Q: What surface does this nanobody cover on its target, the mitochondrial protein Mmf2 from Agaricomycotina?

Target sequence: MKTILNAPDAVPPLPAFSHATVCNGMVYVSGSIGCDKSYKIVGDIKEQTRASVENLRKVLQAAGSDLEHIVKANVYLTNMNDFPLMSEAYLEYFPGKPPARTCIGVAALPLGASVEIECIAEKP

Starting nanobody: QVQLVESGGGLVQAGGSLRLSCAASGFTGPPGFARWYRQAPGKEREWVAAINRDGDRTYYADSVKGRFTISRDNAKNTVYLQMNSLKPEDTAVYYCNVWDFPGAGTEDRYWGQGTQVTVSA

Folding the sequences together gives this model.
């Protein structure tokens, strides 16, 4: 059975999506760009990466999960030259064993963001 | 050309302290995300502590929180692990590990050879 979930403390979802879908013990989380709750892009690539992951954390926690339960992350960059600094900020949230990850370059992201991250997690 | 060399291990009595050093050479600039791991005989290697490139974020395994402190001196390209209130269960070979990201879509991982820490009862 599919459950739709929105986290009250996360960056508000736009009308076209919800924060997460929970189904069969798995949490499927919508992509988060590096912005604040007012959808303002927050500084450089490291700051945007941190903001994106912090928003994913809020959504996961509302679903009864957390970053440690992520099984797959997908990272989208508008400039692959950002990969080194993005990866350093990303690893701050996975200091032990990071989950499976894909990182690709894309033509553009919403609101001119430099990074967007989505994830799938298990519900413990 | 890239090398990580650990030092500072040895024999110490329970309750004592040791400071481990990981000297990094061959990197372009300061070494990246750094970690300490340890491996006791017959056990899997386990993560102990981590520090980011800038040194402003540090992380610890629960088993060492409050007793161990990771730090770095980027002018010397060296990462430290201050180990206080040592227990016999801290006995292990301690390894320095660095993750670095030299370019788009590339990452390198480097390991040192390890330094033995033995904590006697």
């Amino acid at each position: 059975m599919k459950t739709i979930l929105n986290a009250p403390d996360a960056v508000p979802p736009l009308p076209a999506f919800s924060h997460a879908t929970v189904c069969n013990g798995m949490v499927y989380v919508s992509g988060s760009i590096g912005c604040d709750k007012s959808y303002k892009i927050v500084g450089d690539i490291k700051e945007q990466t941190r903001a994106s992951v912090e928003n994913l954390r809020k959504v996961l926690q509302a679903a009864g999960s957390d970053l440690e339960h992520i099984v797959k992350a997908n990272v989208y960059l508008t400039n692959m030259n950002d990969f080194p600094l993005m990866s350093e900020a990303y690893l701050e949230y996975f200091p032990g064993k990071p989950p499976a990850r894909t990182c690709i370059g894309v033509a553009a992201l919403p609101l001119g963001a430099s990074v967007e991250i989505e994830c799938i997690a298990e519900k413990p | 050309q890239v090398q990580l060399v650990e030092s500072g291990g040895g024999l110490v009595q329970a309750g004592g302290s040791l400071r481990l050093s990981c000297a990094a050479s061959g990197f372009t600039g300061p070494p990246g995300f750094a970690r300490w791991y340890r491996q006791a005989p017959g056990k899997e290697r386990e993560w102990v502590a981590a520090i980011n490139r800038d040194g402003d974020r540090t992380y610890y395994a629960d088993s060492v929180k409050g007793r161990f402190t990771i730090s770095r001196d980027n002018a010397k390209n060296t990462v430290y692990l201050q180990m206080n209130s040592l227990k016999p269960e801290d006995t292990a070979v301690y390894y320095c590990n660095v993750w670095d990201f030299p370019g788009a879509g590339t990452e390198d991982r480097y390991w040192g050879q390890g330094t033995q820490v033995t904590v006697s009862a």

A: It covers a helical stretch from target M80 to E92 and the following loop at P95 and G96, where nonpolar side chains lie beside the acidic E88 and E92. Nanobody numbering is sequential along the chain. All structures and binding outcomes here are predictions, with no affinity measurements behind them.

Q: Taking the best design so far as the parent each time, how would you characterise the effect on binding of A104P with G105F, in CDR3?

A: Unfavourable: predicted binding suffers, and the parent stays. Binder A104 rests against target M80, while G105 grazes M80 and F83. The variant cannot be placed reliably, so its contacts are unknown. The loop may need glycine's flexibility or small size.

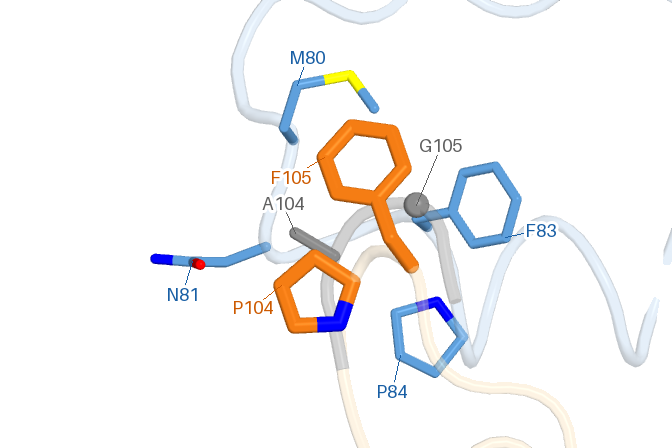
A104P and G105F near target M80, N81, F83 and P84, with old side chains gray, new ones orange and target residues blue. In every panel, a dashed line is a polar contact in that particular model; some don't hold up in repeat predictions, and the text doesn't count them.

Q: In what direction, if any, would Y59R in CDR2, with A104P and T106I in CDR3, move binding?

A: Upward, in the prediction, making this the new parent. Binder R59 keeps tyrosine's hydrogen bond to the target E92 backbone and its contact with P95, but no longer lies against E92. P104 reaches target N81 as well as M80, and position 106 still only brushes F83. Framework Y37 gains a hydrogen bond to the target G96 backbone. Proline may steady the loop, though no change can be credited alone.

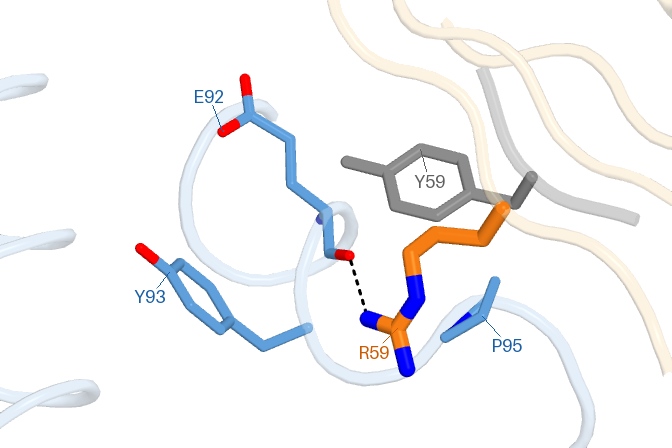
Y59R beside target E92, Y93 and P95.

Q: Can you tell me whether F33H, R53Y and G105Y, one in each CDR, improve or worsen binding?

A: They worsen predicted binding greatly, leaving no dependable binding geometry. In the parent, F33 covers target L91, E92 and P95, and R53 forms a salt bridge with E88. Histidine is more polar than phenylalanine, tyrosine lacks arginine's charge, and position 105 again gains a ring. Any of these could contribute.

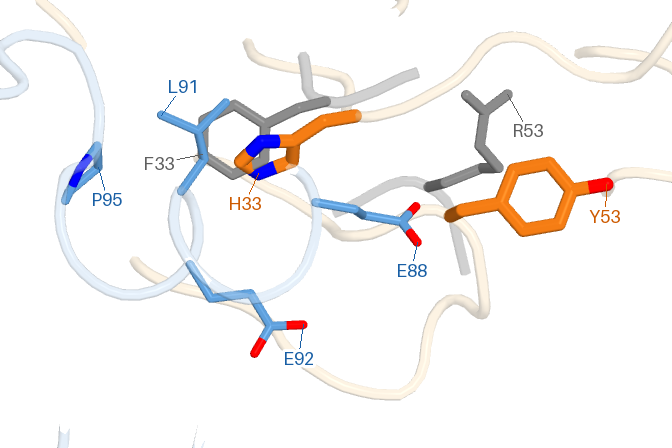
F33H and R53Y near target E88, L91, E92 and P95.

Q: Is binding worse or better with N52S, R53M and R59Y, all in CDR2?

A: Far worse, as modelled, and again the placement is uncertain. Binder N52 hydrogen-bonds to target E92, which serine may be too short to reach. Methionine cannot keep R53's salt bridge to E88, and R59Y removes another positive charge near these glutamates.

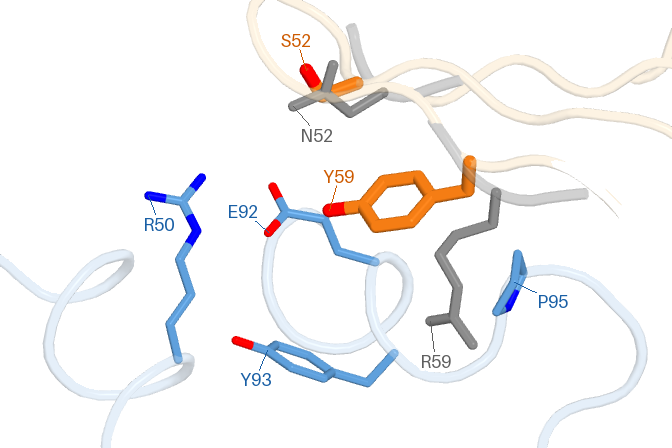
R59Y and N52S near target R50, E92, Y93 and P95.

Q: How would you characterise A34S in CDR1 with R109E in CDR3?

A: Favourable: computed binding improves, and both changes enter the parent. Neither position touches the target consistently before or after, so the contacts do not explain the gain.

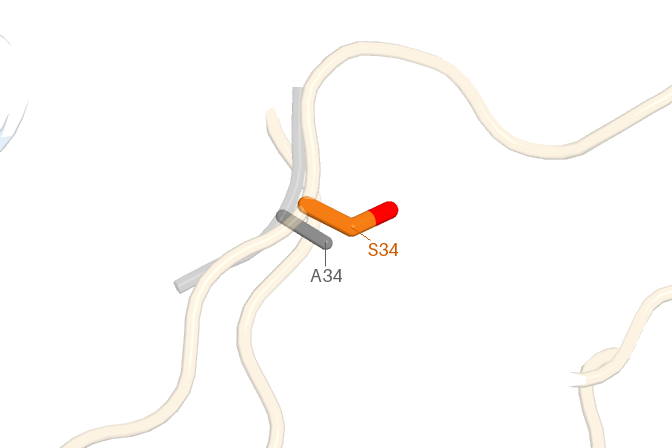
A34S, with no target residue close enough to be drawn.

Q: Which way, if any, would R53E with F101L move binding?

A: Sharply downward, by prediction, with no trustworthy arrangement of the complex. Glutamate at binder 53 would face target E88, probably turning attraction into repulsion. In CDR3, F101 spans target P84, S87, E88 and L91, a patch leucine may be too small to cover.

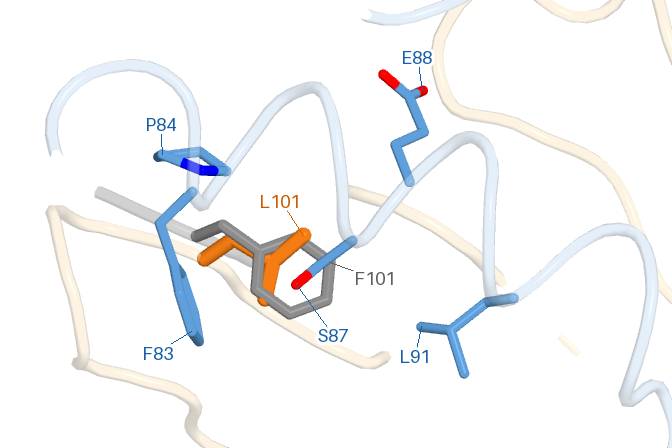
F101L near target F83, P84, S87, E88 and L91.

Q: Do R59Y and I106V improve or worsen binding?

A: They worsen it, in the model. Tyrosine keeps the hydrogen bond to the target E92 backbone, regains contact with E92 and removes a positive charge near the target's R57. Valine skims target F83 just as isoleucine does. These contacts offer no clear reason for the decline.

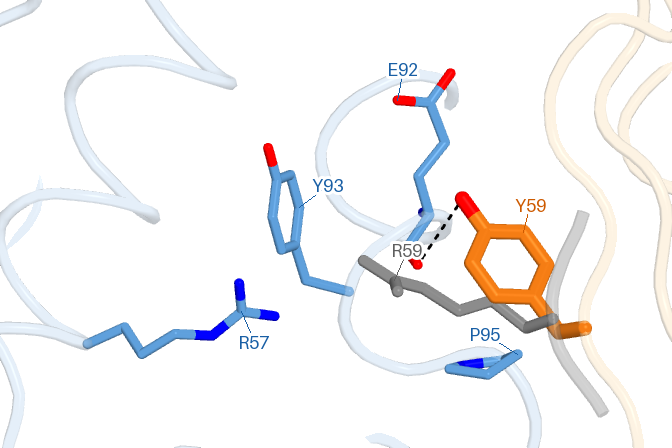
R59Y beside target R57, E92, Y93 and P95.

Q: Is binding worse or better with R59E and, in CDR3, W99V?

A: Better, as predicted, and this variant becomes the parent. Binder E59 still meets target P95 but gives up the hydrogen bond to E92. V99 keeps tryptophan's contact with target L91 while losing P98, and binder P104 loses target N81. Removing the like-charge pairing with target R57 may help, but tyrosine also removes it without an overall gain, and W99V could matter as much.

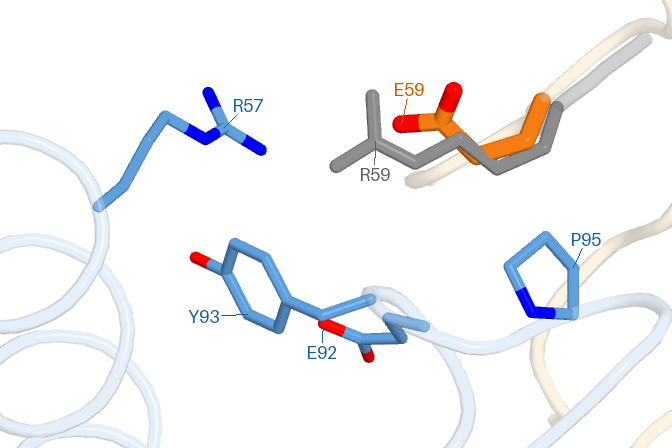
R59E beside target R57, E92, Y93 and P95.

Q: What effect do F101M and I106Y have on binding?

A: An unfavourable one: predicted binding suffers. Methionine retains target P84, S87 and L91 but loses E88, while Y106 remains at the fringe of F83. A flexible chain probably covers this helix less well than a flat ring.

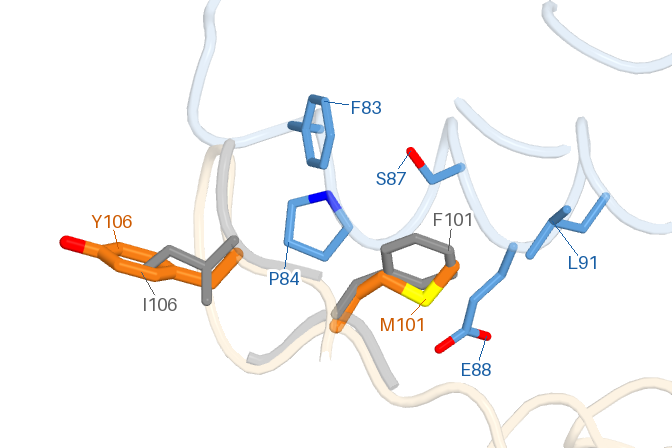
F101M and I106Y near target F83, P84, S87, E88 and L91.

Q: In what direction would F101L with E107D move binding?

A: Steeply downward, in the prediction. Of phenylalanine's partners, leucine keeps only target P84. Binder E107 lies against target F83 and forms a salt bridge with target R101, whereas aspartate makes no lasting contact. Both replacements seem to lack the necessary reach.

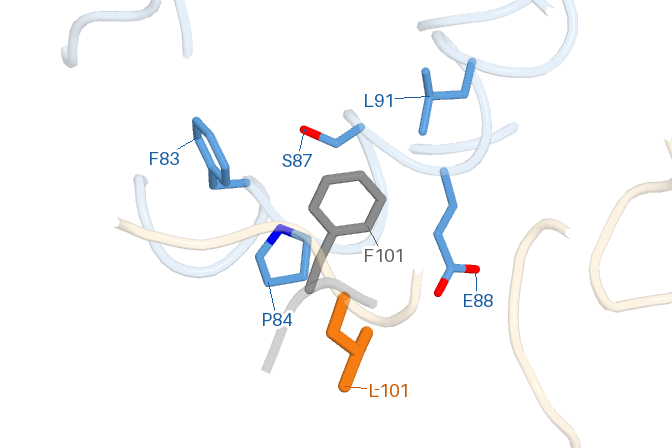
F101L beside target F83, P84, S87, E88 and L91.

Q: Can you tell me whether F33W with G103S in CDR3 improves or worsens binding?

A: The pair worsens modelled binding greatly. Tryptophan keeps target L91 and E92 and hydrogen-bonds to the E88 backbone, but leaves P95. Binder N52 loses its hydrogen bond to E92, and V99 loses L91, suggesting that the larger ring disturbs its neighbours. Position 103 only grazes target F83 and P84 either way.

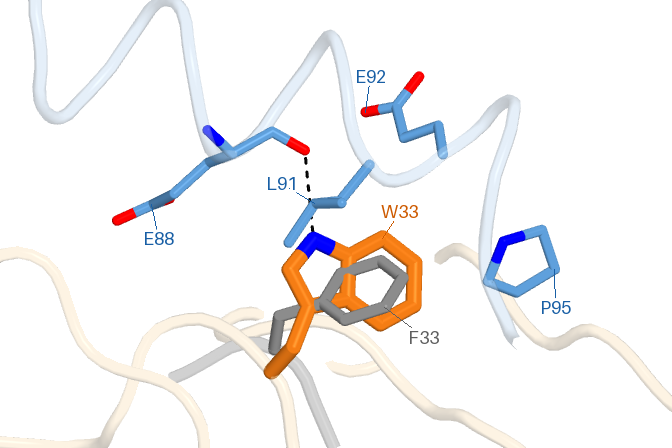
F33W beside target E88, L91, E92 and P95.

Q: Is binding worse or better with F33S, A50P and R53G?

A: Far worse, by prediction. Serine hardly reaches target E88 and L91, and glycine gives up the E88 salt bridge. Binder R35 gains contact with L91, and P50 in CDR2 settles against target P95, but R35 loses its hydrogen bond to the P95 backbone and E59 loses P95 too. The new contacts apparently cannot compensate.

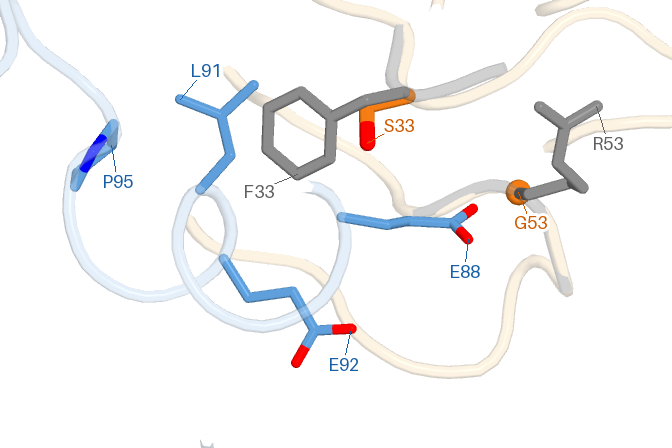
F33S and R53G near target E88, L91, E92 and P95.

Q: How would you characterise F33Y, G103R and E109K together?

A: Strongly unfavourable for predicted binding. Tyrosine keeps target L91 and E92 and adds a hydrogen bond to the L91 backbone, yet loses P95, as tryptophan does. Binder R103 only brushes target F83 and P84, and K109 has no stable partner. Losing P95 may be costly, though the other changes could share the blame.

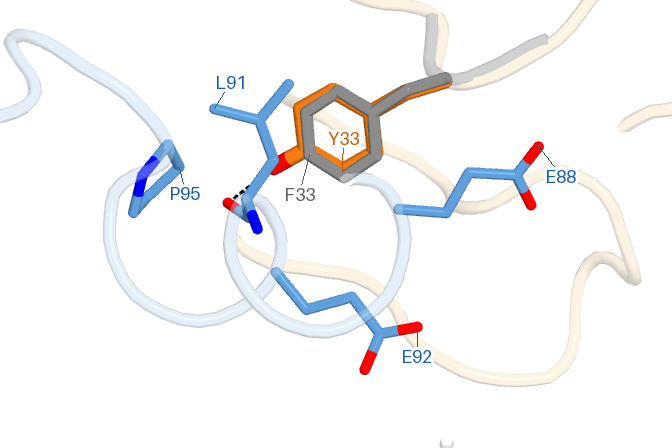
F33Y beside target E88, L91, E92 and P95.

Q: Which way would V99Y with E109Q move binding?

A: Downward, as computed. Tyrosine meets target L91 as valine does, position 109 still makes no persistent contact, and binder P104 regains target N81. Nothing in these contacts accounts for the drop.

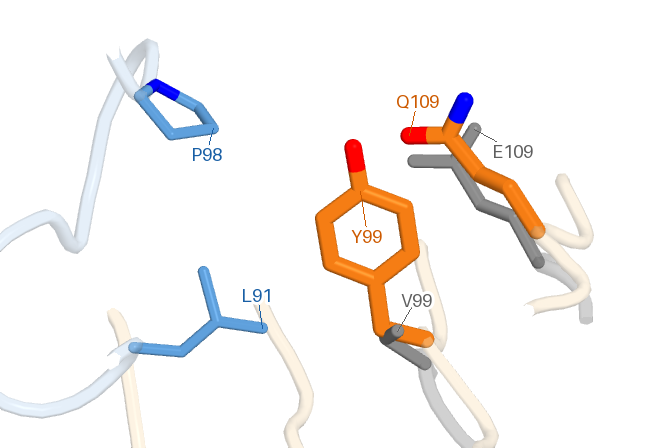
V99Y and E109Q, with target L91 and P98.

Q: Do E59Y and V99Y improve or worsen binding?

A: They worsen predicted binding. Binder Y59 keeps target P95 and restores both contact with E92 and the hydrogen bond to its backbone. Y99 still meets L91, and P104 again reaches N81. The added contacts do not explain the decline, but both variants with V99Y fare worse, hinting that a ring suits this position less than valine.

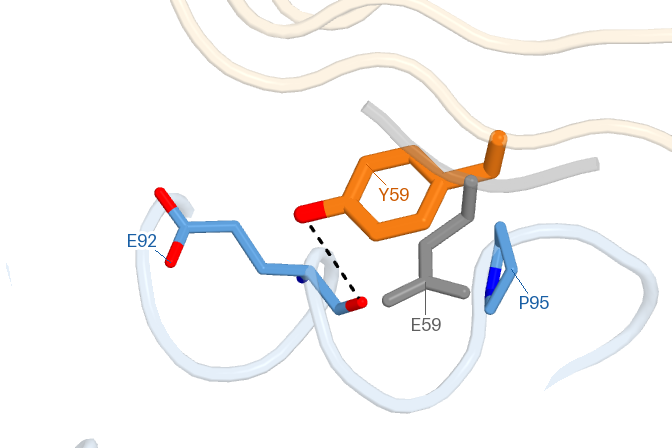
E59Y beside target E92 and P95.

Q: Which design comes out best overall?

A: The parent carrying A34S, Y59E, W99V, A104P, T106I and R109E. It is predicted to bind far better than the start, with moderate confidence in the interface.

Final nanobody: QVQLVESGGGLVQAGGSLRLSCAASGFTGPPGFSRWYRQAPGKEREWVAAINRDGDRTEYADSVKGRFTISRDNAKNTVYLQMNSLKPEDTAVYYCNVVDFPGPGIEDEYWGQGTQVTVSA

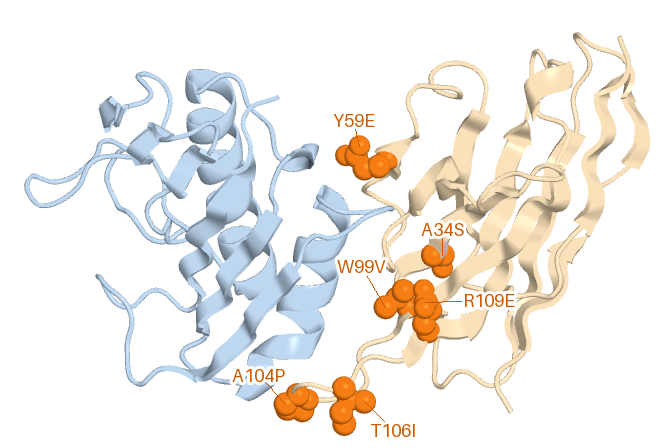
The whole final complex, with the target pale blue, the binder pale orange and side chains that differ from the start as orange spheres.

Q: What does this target want from a binder?

A: The predictions favor phenylalanine at binder 33, over target L91, E92 and P95, and at binder 101, over P84, S87, E88 and L91. Around these rings, they favor charged partners with enough reach: binder R53 for target E88, binder R57 for E92, D54 for target K46, and E107 for target R101. Binder N52 hydrogen-bonds to E92, while R35 and W47 hold the target's P95 loop. Compact V99 and P104 suit target L91 and M80, and glutamate is favored at binder 59.

They argue against replacing either phenylalanine, removing the positive charge at binder 53, shortening E107, putting tyrosine at 59 or 99, or enlarging G103 or G105. Because every variant combines changes, these preferences are inferences, and an extra hydrogen bond is no guarantee of better predicted binding.